# A nanobody against a Streptomyces type VII secretion-associated protein

The target is a Streptomyces protein associated with the type VII secretion system, and the sequence used here may be just one domain of it. The binding site takes in a helix near the N-terminus, the strand that follows and a neighbouring loop. Every structure and binding effect described here is a computer prediction, not a measurement.

Target sequence: MGAPELPAQLREAARSAPEHWLALTDPGWTGEGPPPAWAVMGQVRSGPDGEIAEWQANDEHRPSPVTRGWPAPTDEIDEAIQLAVTGYGPVEDVVRLLATAEVAFPVDPAGRPLVASTPDTIPALPVYTSGGQIAGLGRLAYEALPVAQLLPLLAPEQRLLVNPAGAACLLMETEALLGAGPEEPGGAGEPATAGTRDFAVQPAS

Starting nanobody: QVQLVESGGGLVQAGGSLRLSCAASGSLNNIKSMGWYRQAPGKQRELVAAINRFGKIKYADSVKGRFTLSRDNAKNTVYLQMNSLKPEDTAVYYCNVVDTIQYWGQGTQVTVSS

This is the structural model for those sequences.
């Protein structure tokens, strides 16, 4: 069986490092040190002449936004949302960026925020973080405000549905945005590495 | 040409010591991490120790205080000094070098007899 179509950098590594196991890390992983198991896409064995043996996919791999083929982010908040929902970044980055952002939102004829219901009957205001997201408003009248000025216009149970037409969207509780932000560790989000199996080196056959 | 050369494994009695060596030869200009994993029969591979390009070292809890990782930057070599060895340390130890790609060594057997 021939090798699957693989990135040029992996083929070059195989030519440079014959008779090694070579693992491919998801290009969305940017951390230092060894990548977590969920960021490893798979591995190959390089042969004596640098040929690649059968690709062994990692079943624990969680694809990043890039690997999922999602559109490039429309703005910094869309980027943070894409990373958060895939586990490649912390949700706290979204909170921090959104808290100081201006967002567009639909209004009713009286100019009040047009709150809707999710399928789970949660009242939510759709909000849009940039011009690249505003097409999701369609033909609705809209206003733009800093989030800090928008929050007092909402009832406590009403949430924000951020970028509902984007590659990823996020339903956000307003409590998270009221300036009582939690302490936030930097970097990627907590990996869900149950089982803890690193992608194995297998014996050469 | 890149090659990982592992050495230093073997058989040792409990309480003894071994020193593993992994030399990464060739053109590896952007090494992000070097270290050791191990895999005992019937168990999953686990991180033992790794050092990043800034010199920060991470150890598995099970080896803290007994194992010491060090790196010779001029030689692109890492050493794992394993002291106070226990039968539970018996495993194949694999060198791992990370740049754009993860490179795995062939593995070296460490056997600790009681």
């Amino acid at each position: 069986m021939g090798a699957p179509e693989l990135p040029a950098q992996l083929r070059e590594a195989a030519r440079s490092a014959p008779e090694h196991w070579l693992a491919l890390t998801d290009p969305g992983w940017t951390g230092e040190g060894p990548p977590p198991a969920w960021a490893v896409m798979g591995q190959v064995r390089s042969g004596p002449d640098g040929e690649i043996a059968e690709w062994q996919a990692n079943d624990e791999h969680r694809p990043s936004p890039v690997t999922r083929g999602w559109p490039a982010p429309t703005d910094e908040i869309d980027e943070a949302i894409q990373l958060a929902v895939t586990g490649y970044g912390p949700v706290e980055d979204v909170v921090r960026l959104l808290a100081t952002a201006e967002v567009a939102f639909p209004v009713d004829p009286a100019g009040r925020p047009l709150v809707a219901s999710t399928p789970d009957t949660i009242p939510a205001l759709p909000v849009y973080t940039s011009g690249g997201q505003i097409a999701g408003l369609g033909r609705l009248a809209y206003e733009a405000l800093p989030v800090a000025q928008l929050l007092p216009l909402l009832a406590p149970e009403q949430r924000l549905l951020v970028n509902p037409a984007g590659a990823a969207c996020l339903l956000m509780e307003t409590e998270a945005l009221l300036g009582a932000g939690p302490e936030e560790p930097g970097g990627a989000g907590e990996p869900a590495t149950a089982g803890t199996r690193d992608f194995a080196v297998q014996p050469a056959s | 040409q890149v090659q990982l050369v592992e050495s230093g494994g073997g058989l040792v009695q409990a309480g003894g010591s071994l020193r593993l060596s992994c030399a990464a030869s060739g053109s590896l200009n952007n090494i992000k991490s070097m270290g050791w994993y191990r895999q005992a029969p019937g168990k999953q591979r686990e991180l033992v120790a790794a050092i990043n390009r800034f010199g920060k070292i991470k150890y598995a809890d099970s080896v803290k205080g007994r194992f010491t990782l060090s790196r010779d930057n001029a030689k692109n070599t890492v050493y794992l000094q394993m002291n106070s060895l226990k039968p539970e340390d018996t495993a194949v130890y694999y060198c791992n070098v990370v740049d754009t790609i993860q490179y795995w060594g062939q593995g070296t057997q460490v056997t600790v007899s009681s």

Numbering runs sequentially along each chain, without an antibody numbering scheme. In the starting model, the binder's CDR3 lies against the target's helix (Gln9, Leu10, Ala13) and strand (Trp21 to Ala23), while CDR1 and CDR2 face the loop from Glu32 to Pro35. All mutations are in the binder, and each mutant is built on and compared with the baseline, the best design so far.

## The CDR2 edge and the CDR3 contact patch

If the binder undergoes N52D, its complex with the target is predicted to form more readily. Asn52 in CDR2 only grazes the target's Glu32 and Gly33, whereas the similarly sized Asp52 rests against Glu32. This brings two negative charges together, which is normally unfavourable, so the contacts do not explain the gain. N52D joins the baseline.

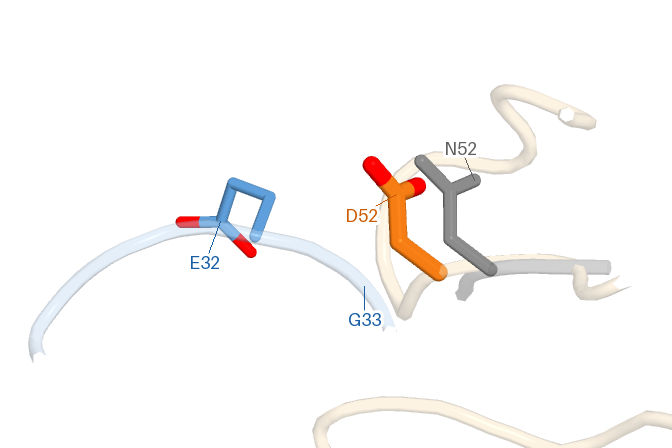
N52D beside the target's Glu32 and Gly33, with the old side chain in gray, the new one in orange and target residues in blue. The close-ups each come from a single predicted structure, whose polar contacts are dashed; some don't hold up in repeat predictions, and the text doesn't count them.

The Y103A mutant is classed as strongly affinity-reducing in the prediction. Tyr103 in CDR3 covers the target's Ala13, Ala17 and Leu22, but alanine merely brushes Trp21 and Leu22. The binder's Val2 also loses Ala17, and new contacts from its Gln1 and Trp104 do not compensate. Removing the ring probably leaves a hydrophobic patch uncovered, and Tyr103 stays.

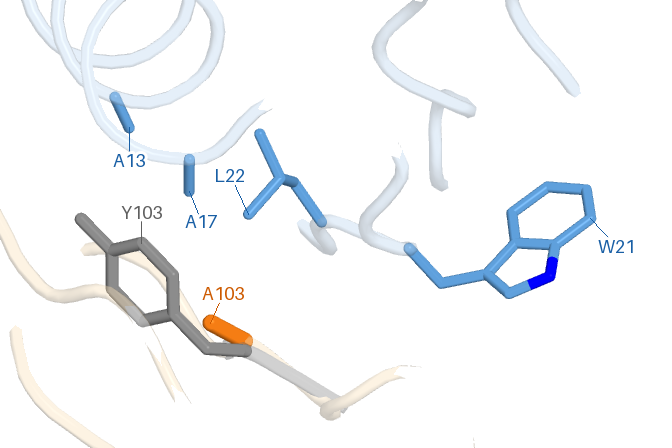
Y103A with the target's Ala13, Ala17, Trp21 and Leu22.

If we introduce N29F+D52N, we expect looser binding. Position 29 in CDR1 has no lasting contact with the target as either residue, and Asn52 returns to skimming Glu32 and Gly33. Undoing the earlier gain could account for the loss, although an indirect effect of Phe29 cannot be excluded. Neither mutation is kept.

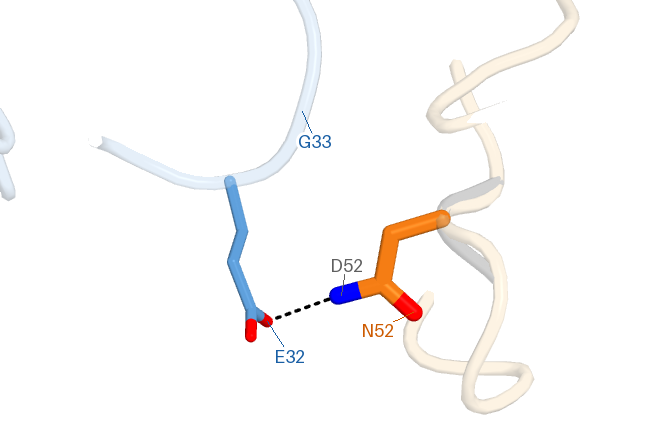
D52N near the target's Glu32 and Gly33, with the old binder laid onto the new pose.

T100V+Y103F is flagged for a predicted loss of affinity. In CDR3, Val100 settles against the target's Gln9, which Thr100 hardly reaches, and Phe103 keeps the tyrosine's contacts with Ala13, Ala17 and Leu22. Each mutation removes a hydroxyl group, but the contacts do not show whether either group matters. The baseline is unchanged.

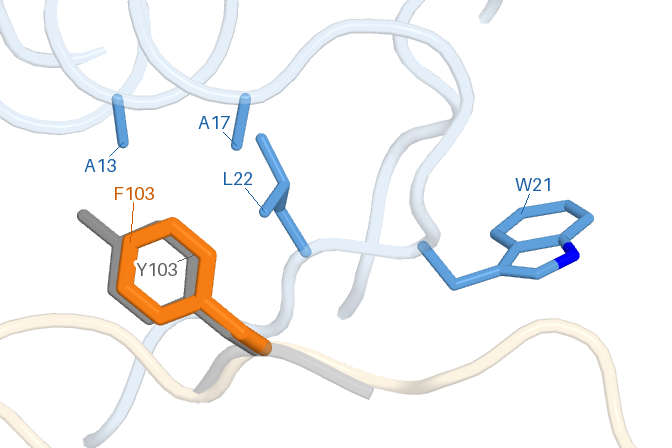
Y103F with the target's Ala13, Ala17, Trp21 and Leu22.

## Facing the target's loop and helix

For D52E+R53W, the computed verdict is strongly detrimental. In the baseline, Asp52 lies against the target's Glu32 and its CDR2 neighbour Arg53 just reaches it. The mutant cannot be placed reliably on the target, so there are no new contacts to read. It lengthens the acid, removes a positive charge and adds a bulky ring all at once, leaving the cause open. Both mutations are dropped.

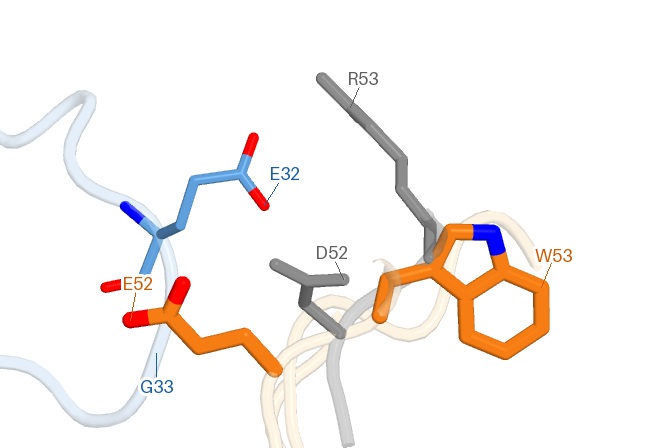
D52E+R53W near the target's Glu32 and Gly33.

With I101F+Y103R, the complex is predicted to form far less readily, and no dependable binding geometry emerges. The binder's Ile101 normally nestles among the target's Gln9, Leu10, Ala13 and Leu22, with Tyr103 alongside. A larger ring at 101 might crowd this spot, and a charge at 103 might suit the nonpolar surface poorly, but the pair cannot separate these ideas. It is discarded.

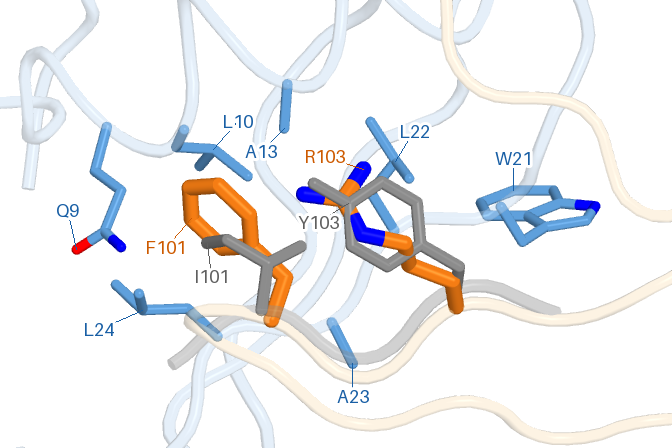
I101F+Y103R laid onto the earlier pose, near the target's Gln9, Leu10, Ala13 and Leu22.

The prediction classes I101N as strongly affinity-reducing, again without a trustworthy pose. Asparagine is close to isoleucine in size, but its amide needs hydrogen-bond partners that the side chains of the target's Leu10, Ala13 and Leu22 cannot supply. The likely lesson is that this spot wants a hydrophobic group. The baseline keeps Ile101.

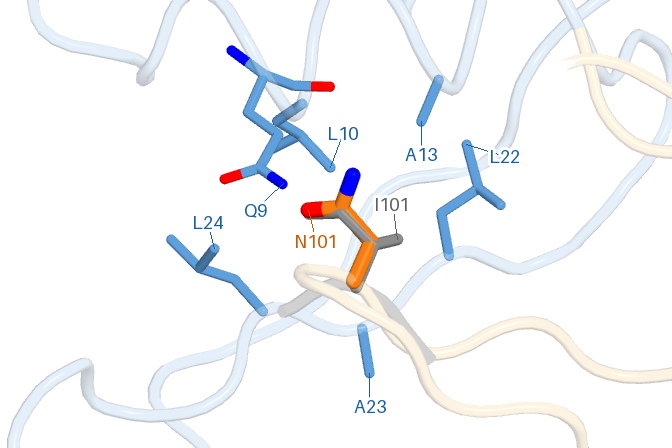
I101N laid onto the earlier pose, among the target's Gln9, Leu10, Ala13 and Leu22.

If we introduce D52K, the model predicts much looser binding. On paper, lysine could turn the like-charge pairing of Asp52 with the target's Glu32 into a salt bridge, yet the mutant finds no convincing placement. Simple charge matching is evidently a poor guide here, and perhaps a short side chain matters more. Asp52 remains.

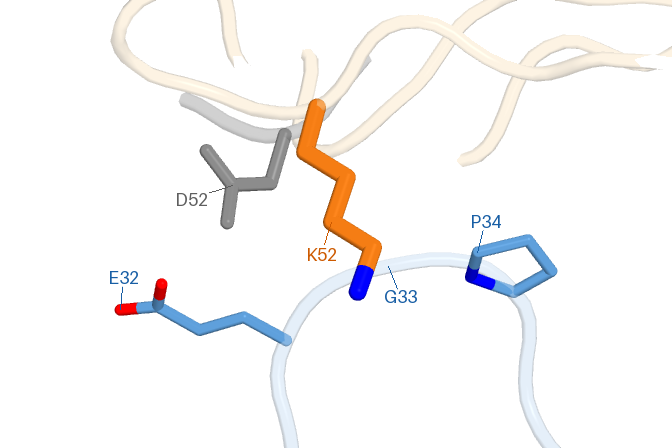
D52K near the target's Glu32, Gly33 and Pro34.

S33P raises a flag for a large predicted affinity loss. The binder's Ser33, in CDR1, sits against the target's Gly33 and Pro34, while the mutant's position on the target is uncertain. Proline restricts the backbone and removes its amide hydrogen, which may distort this part of the binder. Serine is retained.

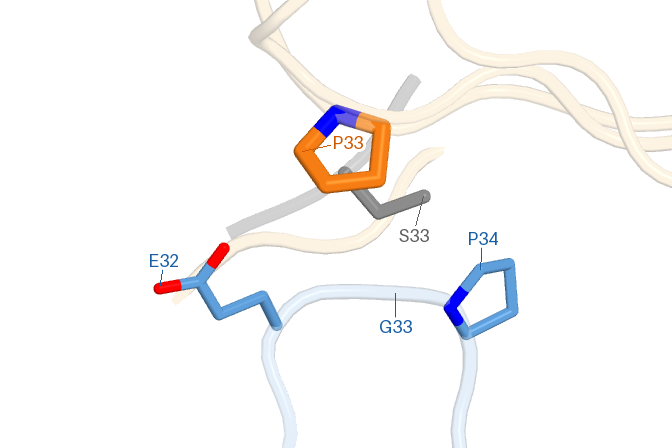
S33P beside the target's Glu32, Gly33 and Pro34.

## CDR3 along the helix, and the CDR2 rim

The T100W+Y103V mutant is judged strongly detrimental to predicted binding and yields no reliable complex. The binder's Thr100, only lightly in touch with the target's Gln9 and Thr25, becomes very bulky, while Tyr103 loses the ring that covers Ala13, Ala17 and Leu22. Y103A suggests that losing the ring could be enough, but Trp100 may contribute. The baseline stands.

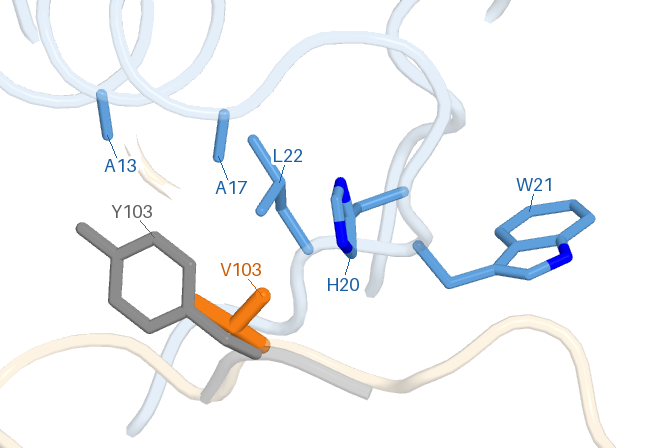
Y103V with the target's Ala13, Ala17, Trp21 and Leu22.

If the binder undergoes T100K, the complex is expected to form about as readily as before. Lys100 lies against the target's Gln9, where threonine makes only a glancing contact. That a long, charged side chain is tolerated suggests an exposed position at the rim, where extra contact buys little. The mutation is not carried forward.

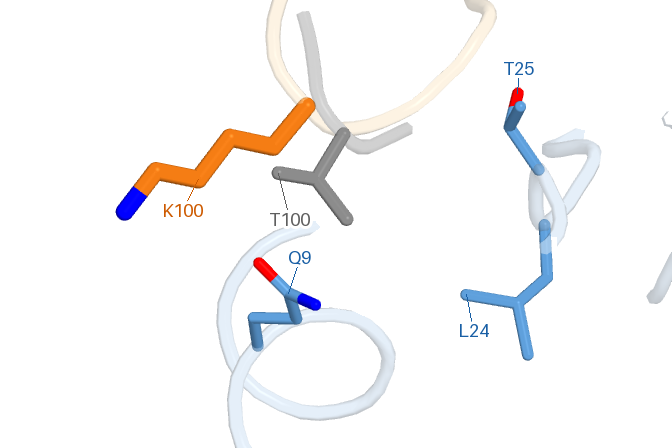
T100K near the target's Gln9, Leu24 and Thr25.

The F54M+I101V mutant falls in the affinity-enhancing class, as computed. In CDR2, Phe54 leans on the target's Glu32, whereas Met54 has no persistent partner. In CDR3, Val101 holds on to Gln9, Leu10 and Ala13 but gives up Leu22. Both positions lose contacts, so the gain has no obvious structural explanation and neither mutation can take the credit alone. Valine does preserve isoleucine's branched, hydrophobic character. Both join N52D in the baseline.

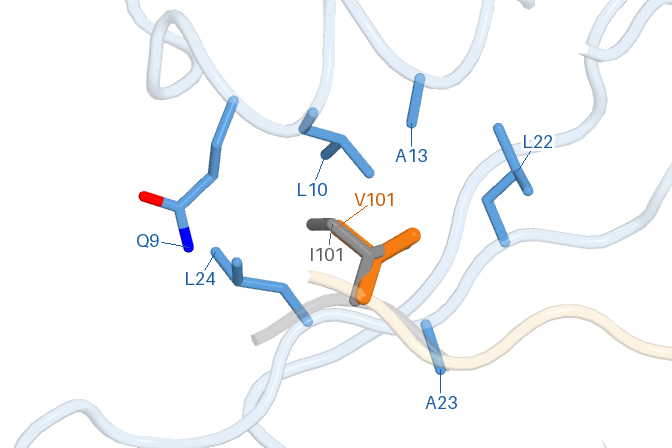
I101V among the target's Gln9, Leu10, Ala13 and Leu22.

If we introduce Y103W, we expect much looser binding. Tryptophan touches the same target residues as tyrosine, Ala13, Ala17 and Leu22, so the contacts alone do not explain the drop. The larger double ring may fit awkwardly, which would mean that shape matters here as well as aromatic character. Tyr103 is kept.

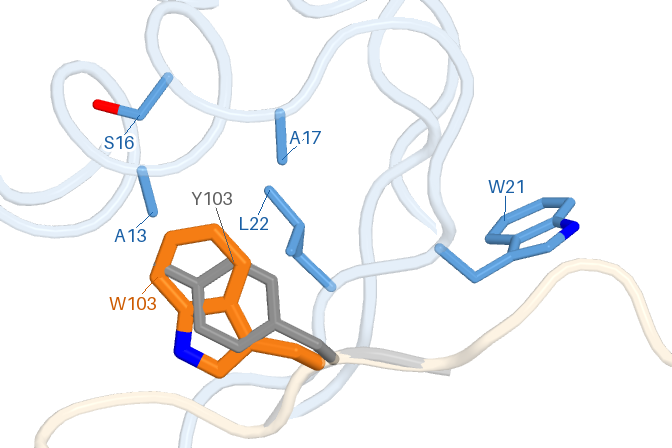
Y103W with the target's Ala13, Ser16, Ala17 and Leu22.

## The Glu32 loop and the surface around Leu22

The flag on D52F is a predicted affinity loss. Phe52 removes the like-charge pairing and spreads over the target's Glu32, Gly33 and Pro34, and the binder's Val98 also picks up Pro34. A larger contact area is thus no guarantee of a better design. The result fits a preference for aspartate at this position, without revealing why, and Asp52 stays.

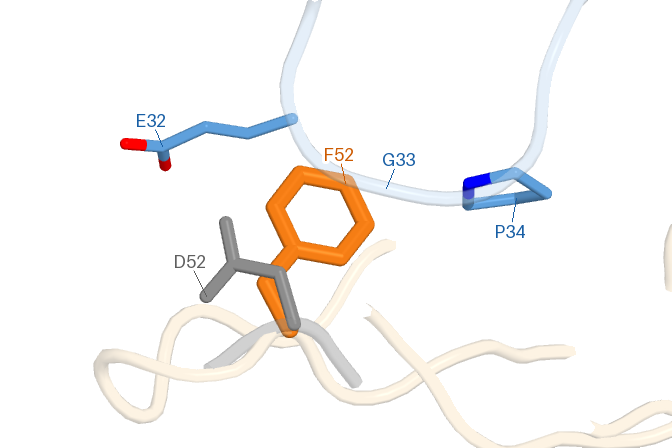
D52F against the target's Glu32, Gly33 and Pro34.

For Y103R on its own, the modelled verdict is detrimental. Arg103 keeps the target's Leu22 but loses Ala13 and Ala17. The binder's Val2 also loses Ala17, and its Leu4 loses a backbone hydrogen bond to the target's His20. Elsewhere, the binder's Arg45 gains a hydrogen bond to Gln43 and its Trp104 meets Ala23, without making up the difference. Arginine's long stem probably replaces only part of the ring's nonpolar surface, and the mutation is set aside.

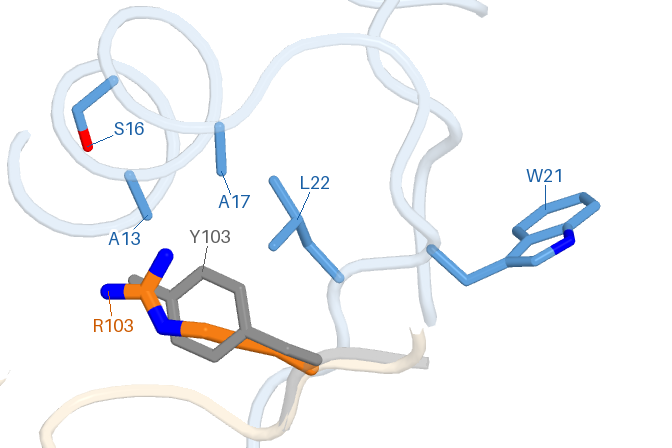
Y103R with the target's Ala13, Ser16, Ala17 and Leu22.

V101A is classed as strongly affinity-reducing by the model, which cannot settle on a pose for it. Val101 reaches the target's Gln9, Leu10 and Ala13, and a lone methyl group is probably too small to fill that space. Together with I101N, this suggests that the position needs both hydrophobicity and enough bulk. Val101 remains.

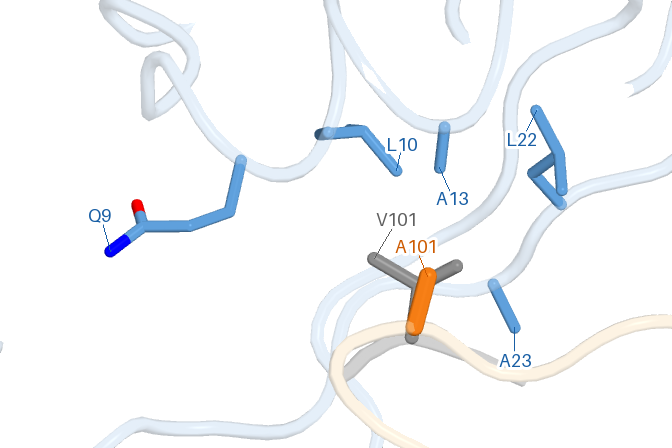
V101A among the target's Gln9, Leu10, Ala13 and Leu22.

If the binder undergoes V98E+Y103H, its complex is predicted to form far less readily. Position 98 in CDR3 trades a nonpolar contact with the target's Pro35 for a hydrogen bond to Thr25, and His103 retains only Leu22. The binder's Gln102 also loses Pro35, and although its Val2 now touches His20, its Leu4 loses the backbone hydrogen bond there. One new polar bond seems a poor exchange for this much packing, though the blame cannot be divided. Neither mutation is adopted.

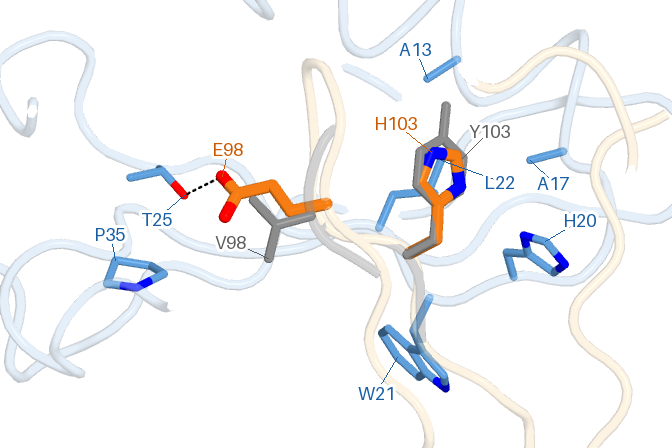
V98E+Y103H with the target's Ala13, Ala17, Leu22, Thr25 and Pro35.

If we introduce S33H, the prediction is looser binding. The binder's His33 keeps serine's contact with the target's Gly33 and adds a hydrogen bond to its backbone. Elsewhere, the binder's Gln44 gains a hydrogen bond to Glu60 and its Thr100 meets Gln9, but its Gln102 loses Pro35. The larger side chain may shift the binder slightly out of place. Ser33 is kept.

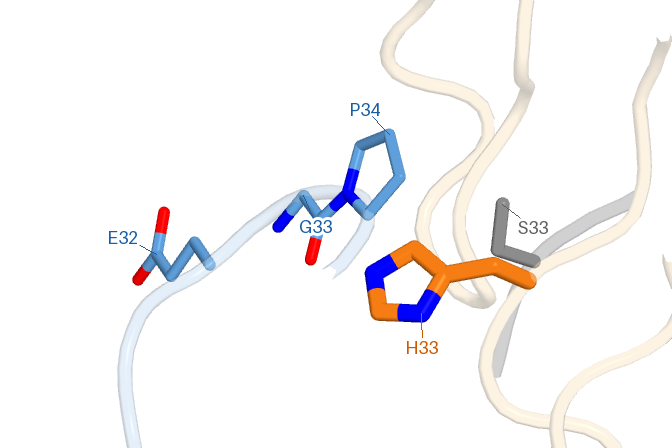
S33H beside the target's Glu32, Gly33 and Pro34.

## What the target wants from a binder

The best design carries N52D+F54M+I101V. It is predicted to bind far better than the starting nanobody, although its modelled interface is only moderately confident.

Final nanobody: QVQLVESGGGLVQAGGSLRLSCAASGSLNNIKSMGWYRQAPGKQRELVAAIDRMGKIKYADSVKGRFTLSRDNAKNTVYLQMNSLKPEDTAVYYCNVVDTVQYWGQGTQVTVSS

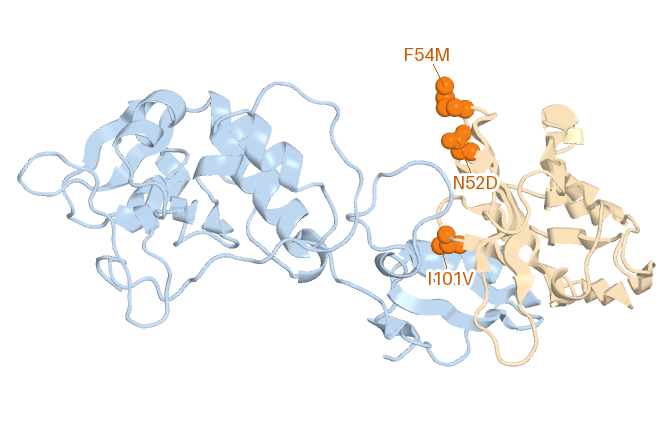
The whole final complex, with the target in pale blue, the binder in pale orange and the side chains of N52D+F54M+I101V as orange spheres.

The predictions favor a closely fitted CDR3. Binder position 101 prefers a branched hydrophobic side chain, valine or isoleucine, against the target's Gln9, Leu10 and Ala13. Position 103 prefers tyrosine over Ala13, Ala17 and Leu22, and every mutant that replaces it fares worse. Around these, the model holds backbone hydrogen bonds from the binder's Val2, Leu4, Gln102 and Trp104 to the target's Ser16, His20, Ala23 and Trp21 respectively, while Val98 and Gln102 cover Pro35.

Along the target's loop, the predictions favor a small serine at binder position 33 and aspartate at 52, despite the nearby Glu32. Position 54 accepts methionine, tested only alongside I101V, and position 100 tolerates lysine without benefit. They argue against alanine or asparagine at 101, alanine, arginine or tryptophan at 103, proline or histidine at 33, and lysine or phenylalanine at 52. Added contacts and textbook charge pairing do not, by themselves, predict a better binder for this target.